# Fitting a nanobody to a helical face of TusE

A surface that mixes charged and greasy side chains poses two problems: a binder must cover the hydrocarbon while leaving partners for the polar groups it shields from water. Here the surface is a mostly helical face of tRNA 2-thiouridine synthesizing protein E (TusE, also annotated as the dissimilatory sulfite reductase gamma subunit) from an alphaproteobacterium.

Target: MTFVLDGKTFETNEEGYLTDPSDWSIKIAEFMAYEDNCCLTENHWVVIHLIRDYYREHQVAQGIRLLVNQIGKNLGKDKANSRYLYRLFPEGPAKQACKYAGLPKPTGCI

Starting nanobody: DVQLQESGGGLVQAGGSLRLSCAASGSISSLSLIGWWRQAPGKEREFVARIMGDGDIRLADSVKGRFTISIDSAENTLALQMNRLKPEDTAVYYCFAVRSQAYWGQGTQVTVSS

Co-folded model of the target and the binder:
């Protein structure tokens, strides 16, 4: 599938995931989230950048358990839970976060 | 590993100005995100301002028009210029960055008296 942003054409799979991670930009993340009725707050951006950096180092799109662990280490234990992440990403934290981060769909549940 | 050190906090009267600085141990241009959060007593840490990627800047609505965020590449520092300060701006201000992990400075106290 394709979409146009700022006069450029970008490719996604049928689920809306970017096919080439190197195409990613802040504007693409905002466009994808907006299409899902998700307004990216600064708490979202922290998560997005954490998982992008992790993917860059490990070539693994994070599932929810790994993401919960990262949030605990980086933002505090009171946010290291699925309730916090579902508040940010109601349709599936790992799926939505990876989608807006321009990463492949995570291989784990949720 | 990124180390962040804030400076420039202090006591100021309402309507006054302060300039905060954050020194980073590595190149600021290599960070995915760098910015400022603040925490008032009894409240959660809240976003103030940040710079991402190619200089994309955002400020919290509560500080727009009063605060300016910038990078001094020569000094490798992040700055927050705070003008027209209000008592509700009283908080500990933390420098915050992302590069594979989240990094926090130790914080600098800003107190705005009425």
């Amino acid at each position: 599938m394709t979409f146009v942003l700022d006069g450029k054409t970008f490719e996604t799979n049928e689920e809306g995931y970017l096919t080439d991670p190197s195409d990613w930009s802040i504007k693409i993340a905002e466009f994808m989230a907006y299409e899902d009725n998700c307004c990216l707050t600064e708490n979202h951006w922290v998560v997005i950048h954490l998982i992008r950096d992790y993917y860059r180092e490990h070539q693994v799109a994070q599932g929810i358990r790994l993401l919960v662990n990262q949030i605990g280490k980086n933002l505090g234990k009171d946010k290291a839970n699925s309730r916090y992440l579902y508040r940010l990403f109601p349709e599936g934290p790992a799926k939505q976060a990876c989608k807006y981060a321009g990463l492949p769909k995570p291989t784990g549940c949720i | 590993d990124v180390q962040l050190q804030e400076s420039g906090g202090g006591l100021v009267q309402a309507g006054g100005s302060l300039r905060l600085s954050c020194a980073a141990s590595g190149s600021i241009s290599s960070l995915s995100l760098i910015g400022w959060w603040r925490q008032a007593p009894g409240k959660e840490r809240e976003f103030v301002a940040r710079i991402m990627g190619d200089g994309d800047i955002r400020l919290a609505d509560s500080v727009k028009g009063r605060f300016t965020i910038s990078i001094d590449s020569a000094e490798n520092t992040l700055a927050l210029q705070m003008n027209r300060l209000k008592p509700e701006d009283t908080a500990v201000y933390y420098c915050f960055a992302v590069r594979s992990q989240a990094y926090w400075g130790q914080g600098t106290q800003v107190t705005v008296s009425s």

All structures and outcomes are computed predictions, not measurements. Numbering is sequential along each chain, not an antibody scheme. Mutations are always in the nanobody, and each trial is compared with the template, the best design so far.

## Trial 1: histidine in place of Ser32, tyrosine in place of Met52 and Arg58, tryptophan in place of Arg99

Ser32 touches target His49 and hydrogen-bonds to Asp53. Met52, in CDR2, rests on target Ile26, Trp45 and His49. Arg58 engages target Glu42 and the Leu40 backbone, while Arg99 is peripheral. Introducing these mutations sharply decreases predicted affinity. No reliable pose emerges, so the cause is unclear.

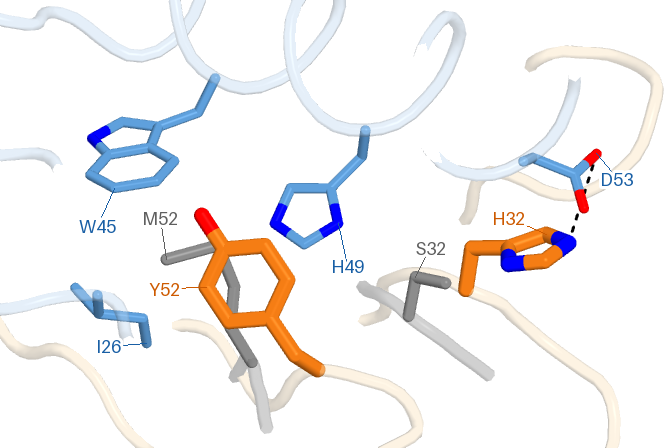
Tyr52 and His32 with target Ile26, Trp45, His49 and Asp53 (old side chains gray, new orange, target blue). Throughout, dashed lines are the polar contacts of just the one model drawn; some don't hold up in repeat predictions, and the text doesn't count them.

## Trial 2: lysine in place of Asp56, isoleucine in place of Ser100

Asp56 touches target Ile26, and Ser100, in CDR3, hydrogen-bonds to target Asp53 and Glu57. What this pair does to predicted binding is weaken it greatly. The pose is uncertain, though isoleucine's side chain cannot replace serine's hydrogen bonding.

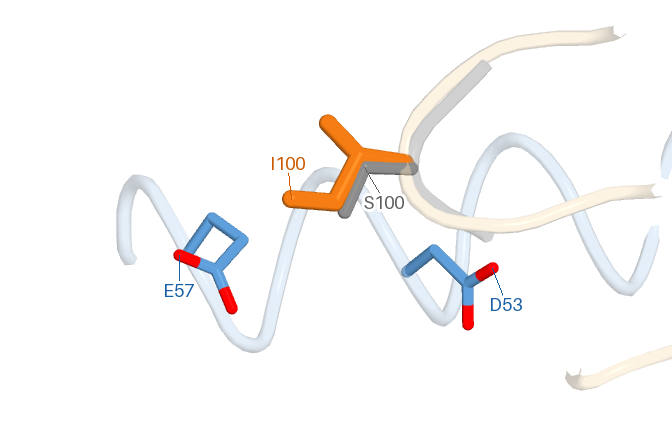
Isoleucine in place of Ser100, with target Asp53 and Glu57.

## Trial 3: lysine in place of Arg50, leucine in place of Met52, valine in place of Asp56, arginine in place of Ser100

Arg50 forms a salt bridge with target Glu42; the others touch the partners just described. The predicted effect on binding is a large reduction, without a trustworthy pose. Offering arginine to an acidic patch does not rescue this combination.

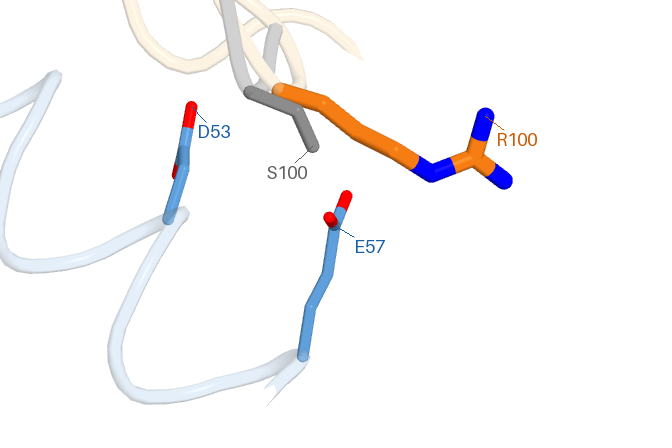
Arg100, laid onto the template's pose, with target Asp53 and Glu57.

## Trial 4: phenylalanine in place of Leu31 and Met52, threonine in place of Arg50, asparagine in place of Ser100

Leu31 has no steady contact, Arg50 pairs with target Glu42, Met52 covers the target's Trp45 patch, and Ser100 meets its acids. Introducing these mutations increases predicted affinity, and this becomes the template.

Phe52 keeps methionine's partners, and its flat ring may suit target Trp45 and His49 better. Thr50 touches and hydrogen-bonds to target Glu42, while Asn100 keeps the backbone bond to target Asp53 and reaches Arg56. Both salt bridges to Glu42 disappear, with Arg58 now pairing with target Glu30. No single mutation can be credited.

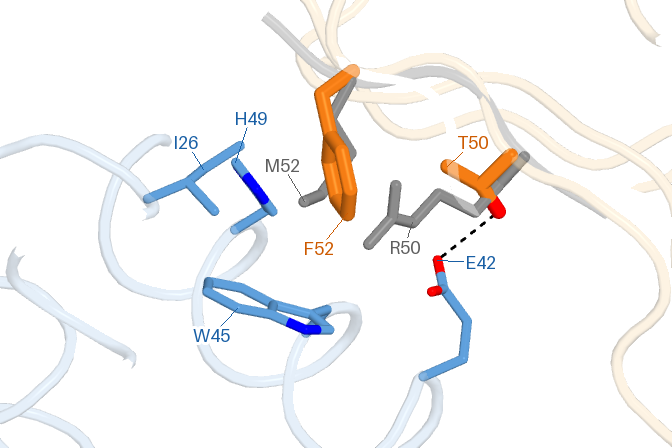
Phe52 and Thr50 with target Ile26, Glu42, Trp45 and His49.

## Trial 5: glycine in place of Leu33, leucine in place of Phe52

Both original residues lean on target His49. What these mutations do to modelled binding is weaken it severely. The pose is unreliable, but both remove hydrophobic surface that probably covers that histidine.

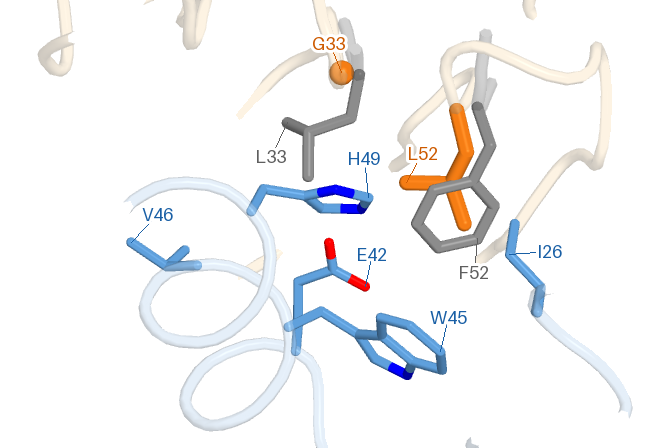
Leu52 and Gly33 with target Ile26, Glu42, Trp45, Val46 and His49.

## Trial 6: arginine in place of Leu33, proline in place of Phe52, glutamate in place of Asp56, serine in place of Arg58

Leu33 and Phe52 cover target His49, Asp56 grazes target Ile26, and Arg58 pairs with target Glu30. The expected effect on binding is a steep reduction, with no dependable pose. Losing two hydrophobic contacts and a salt bridge could explain it.

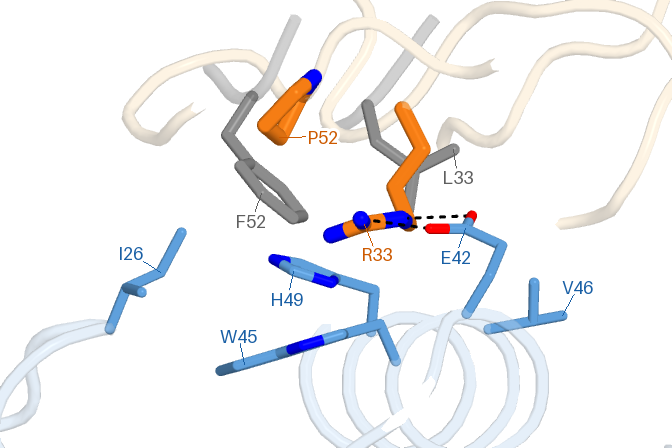
Arg33 and Pro52 with target Ile26, Glu42, Trp45, Val46 and His49.

## Trial 7: tyrosine in place of Phe52, glycine in place of Asn100

Phe52 sits on the target's Trp45 patch, and Asn100 bonds to target Asp53 and Arg56. Introducing this pair decreases predicted affinity. Tyr52 keeps the packing and hydrogen-bonds to target Glu42, but Thr50 loses that partner, suggesting competition. Gly100 retains only the backbone bond, which may also cost something.

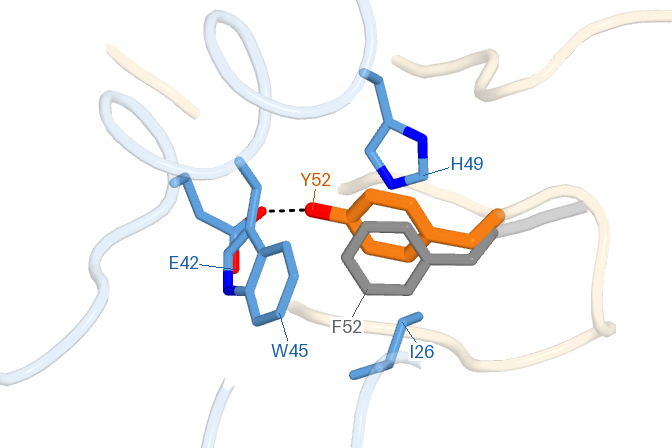
Tyrosine in place of Phe52, with target Ile26, Glu42, Trp45 and His49.

## Trial 8: histidine in place of Ser32, tyrosine in place of Arg58

Ser32 hydrogen-bonds to target Asp53, and Arg58 pairs with target Glu30. What these mutations do to predicted binding is weaken it greatly, leaving no credible pose. Both also appeared in trial 1; crowding at 32 or lost charge at 58 may be responsible.

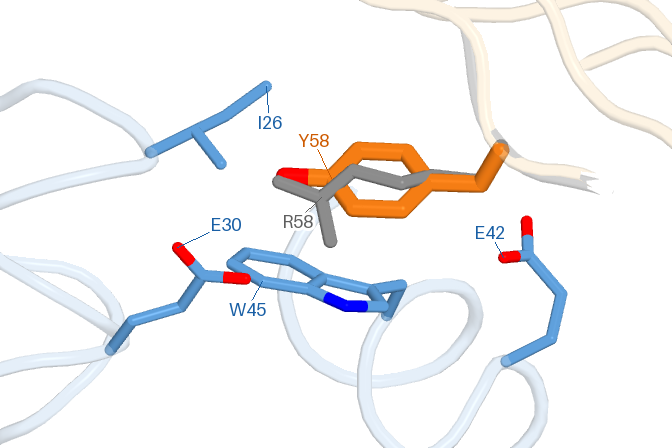
Tyr58, laid onto the template's pose, with target Ile26, Glu30, Glu42 and Trp45.

## Trial 9: serine in place of Asp56, lysine in place of Gln101

Asp56 skims target Ile26, and Gln101 skims target Leu50 and Asn74. The predicted effect on binding is an improvement, and both mutations enter the template.

The new residues remain marginal, so their own contacts do not explain the gain. Elsewhere, Arg58 returns from target Glu30 to Glu42, Leu33 reaches target Val46, and Phe96 reaches target Leu75, suggesting a subtle reseating.

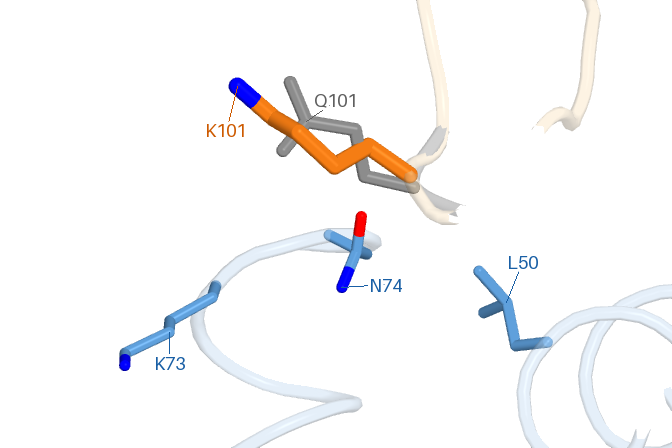
Lysine in place of Gln101, with target Leu50, Lys73 and Asn74.

## Trial 10: leucine in place of Ser29 and Phe31, arginine in place of Thr50, methionine in place of Phe52

Ser29 and Phe31 lack steady contacts; Thr50 holds target Glu42 and Phe52 covers the target's Trp45 patch. Introducing these mutations sharply decreases predicted affinity.

Arg50 regains its salt bridge and Met52 keeps the same partners, but Trp37 loses target Glu42, Leu33 loses target Val46, and Arg99 approaches the like-charged target Arg56. An extra salt bridge apparently cannot offset a poorer fit.

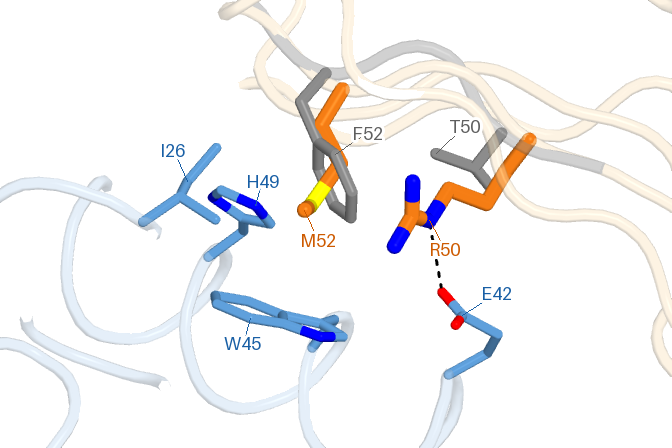
Met52 and Arg50 with target Ile26, Glu42, Trp45 and His49.

## Trial 11: leucine in place of Ser32, isoleucine in place of Thr50, serine in place of Asp54, aspartate in place of Arg58

Ser32 bonds to target Asp53, Thr50 and Arg58 hold target Glu42, and Asp54 brushes target Ile26. What this set does to modelled binding is weaken it drastically. The pose is uncertain, but two hydroxyls are gone and Asp58 would probably repel Glu42.

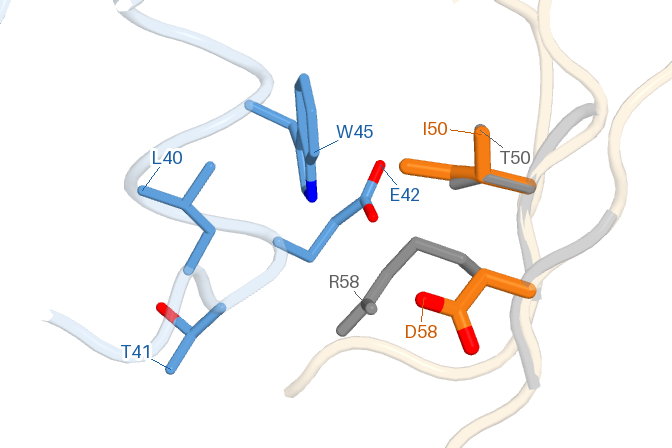
Asp58 and Ile50, laid onto the template's pose, with target Leu40, Thr41, Glu42 and Trp45.

## Trial 12: proline in place of Ser32, serine in place of Phe52 and Arg99, histidine in place of Lys101

Ser32 and Phe52 both touch target His49, while Arg99 and Lys101 are peripheral. The predicted effect on binding is a large reduction. Pro32 loses the hydrogen bond to target Asp53, and Ser52 merely grazes target Ile26. These losses likely outweigh Asn100's new bond to target Glu57.

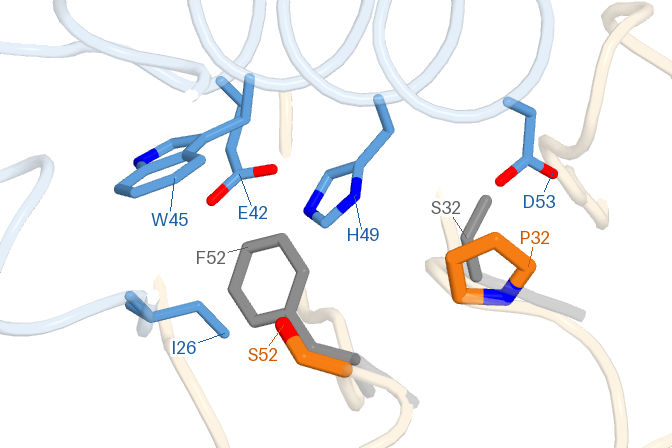
Ser52 and Pro32 with target Ile26, Glu42, Trp45, His49 and Asp53.

## Trial 13: isoleucine in place of Val98, histidine in place of Arg99

Val98 rests on target His49 and Leu50, and Arg99 just reaches target Asp53. Introducing this pair increases predicted affinity, giving a new template.

Ile98, one carbon larger, keeps both partners and adds target Val46, which Leu33 releases. His99 stays peripheral. Better filling is plausible, although removing a positive charge near target Arg56 could also help.

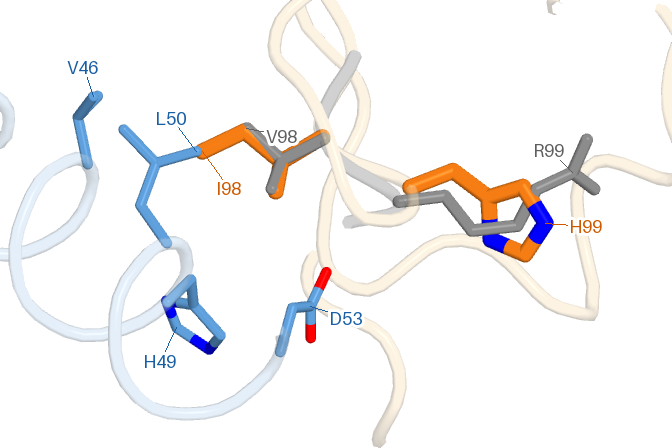
Ile98 and His99 with target Val46, His49, Leu50 and Asp53.

## Trial 14: aspartate in place of Ser32, phenylalanine in place of Leu33, tyrosine in place of Thr50 and Arg58

Ser32 and Leu33 touch target His49, while Thr50 and Arg58 hold target Glu42. What these mutations do to predicted binding is weaken it greatly. No convincing pose forms; the rings may crowd the interface, and Asp32 may repel target Asp53.

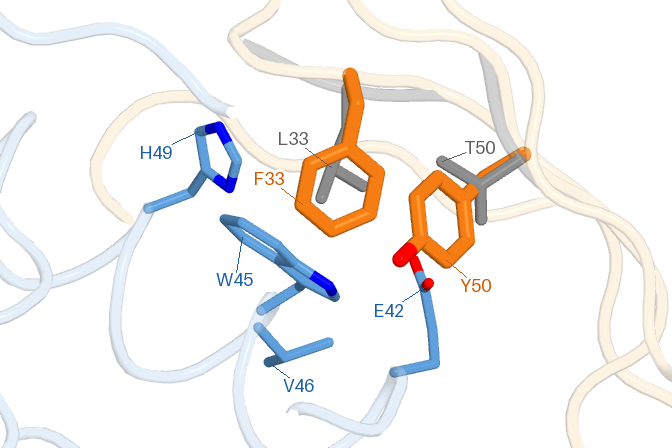
Phe33 and Tyr50, laid onto the template's pose, with target Glu42, Trp45, Val46 and His49.

## Trial 15: leucine in place of Phe52 and Ile98

Phe52 covers target Ile26, Trp45 and His49; Ile98 covers target Val46, His49 and Leu50. The computed effect on binding is a large reduction. Leu52 and Leu33 both lose His49, and Leu98 loses Leu50. Shape seems to matter as well as hydrophobicity.

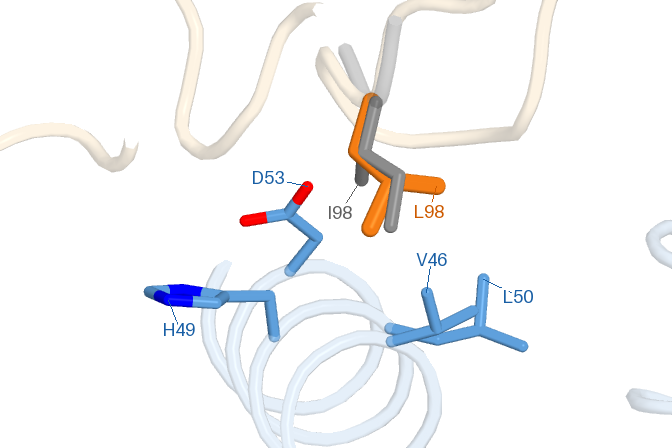
Leucine in place of Ile98, with target Val46, His49, Leu50 and Asp53.

## Trial 16: tryptophan in place of Phe96, tyrosine in place of Ile98

Phe96 touches target Val46 and Leu75, beside Ile98's patch. Introducing these larger rings sharply decreases predicted affinity. Overfilling is a reasonable guess, but the pose is too uncertain to confirm it.

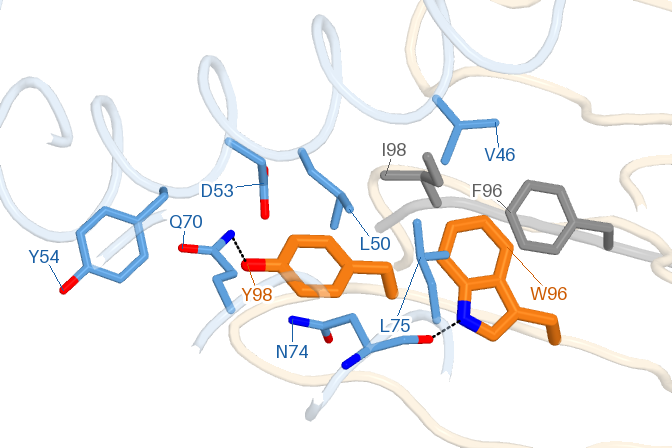
Tyr98 and Trp96 with target Val46, Leu50, Asp53, Tyr54, Gln70, Asn74 and Leu75.

## Trial 17: serine in place of Thr50, leucine in place of Ile98

Thr50 both touches and hydrogen-bonds to target Glu42, and Ile98 spans target Val46, His49 and Leu50. What this pair does to predicted binding is weaken it. Ser50 keeps the bond but loses the packing, and Leu98 again misses Leu50. Both probably loosen the fit.

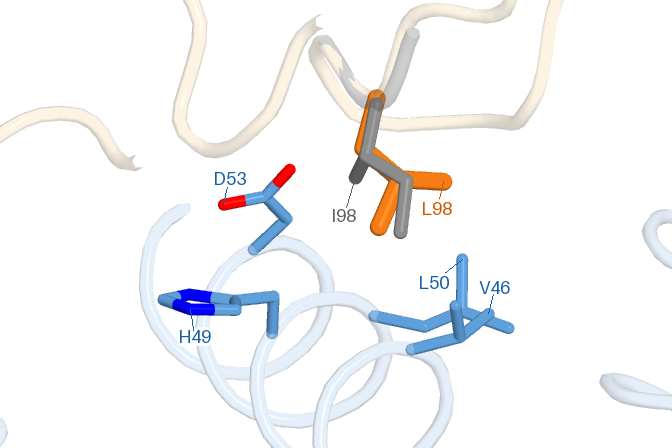
Leucine in place of Ile98, with target Val46, His49, Leu50 and Asp53.

## What this target wants

The best design comes from trial 13 and carries the mutations of trials 4, 9 and 13. Its interface is confidently modelled, and its predicted binding is far better than the starting nanobody's.

Final nanobody: DVQLQESGGGLVQAGGSLRLSCAASGSISSFSLIGWWRQAPGKEREFVATIFGDGSIRLADSVKGRFTISIDSAENTLALQMNRLKPEDTAVYYCFAIHNKAYWGQGTQVTVSS

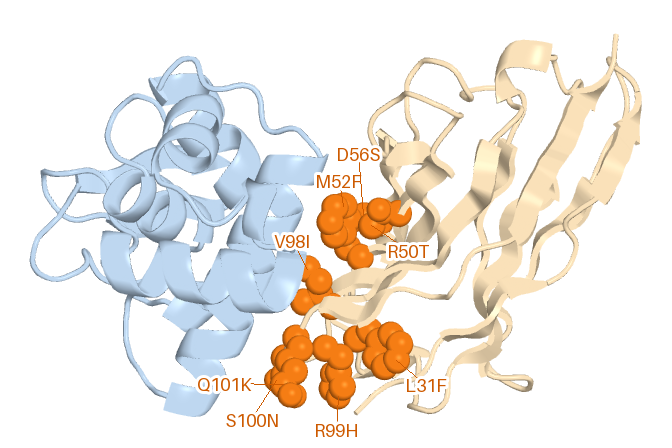
The final complex, target pale blue and binder pale orange, with mutated side chains as orange spheres.

The predictions favor a closely fitted hydrophobic center: Phe52 over target Ile26, Trp45 and His49, Leu33 against His49, Ile98 across Val46, His49 and Leu50, and Phe96 against Val46 and Leu75.

Around it, they favor matched polar groups. Target Glu42 takes a hydrogen bond from Thr50 and a salt bridge from Arg58, with framework Trp37 and Phe47 alongside. Ser32 and the Asn100 backbone serve target Asp53, Asn100 also reaches target Arg56, and the Ala102 backbone bonds to target Asn74.

They disfavor designs that shrink Phe52, put leucine at 98, enlarge the side chains at 96 and 98 together, or replace Ser32, Leu33 or Arg58. Because every trial combines mutations, each of these preferences remains an inference.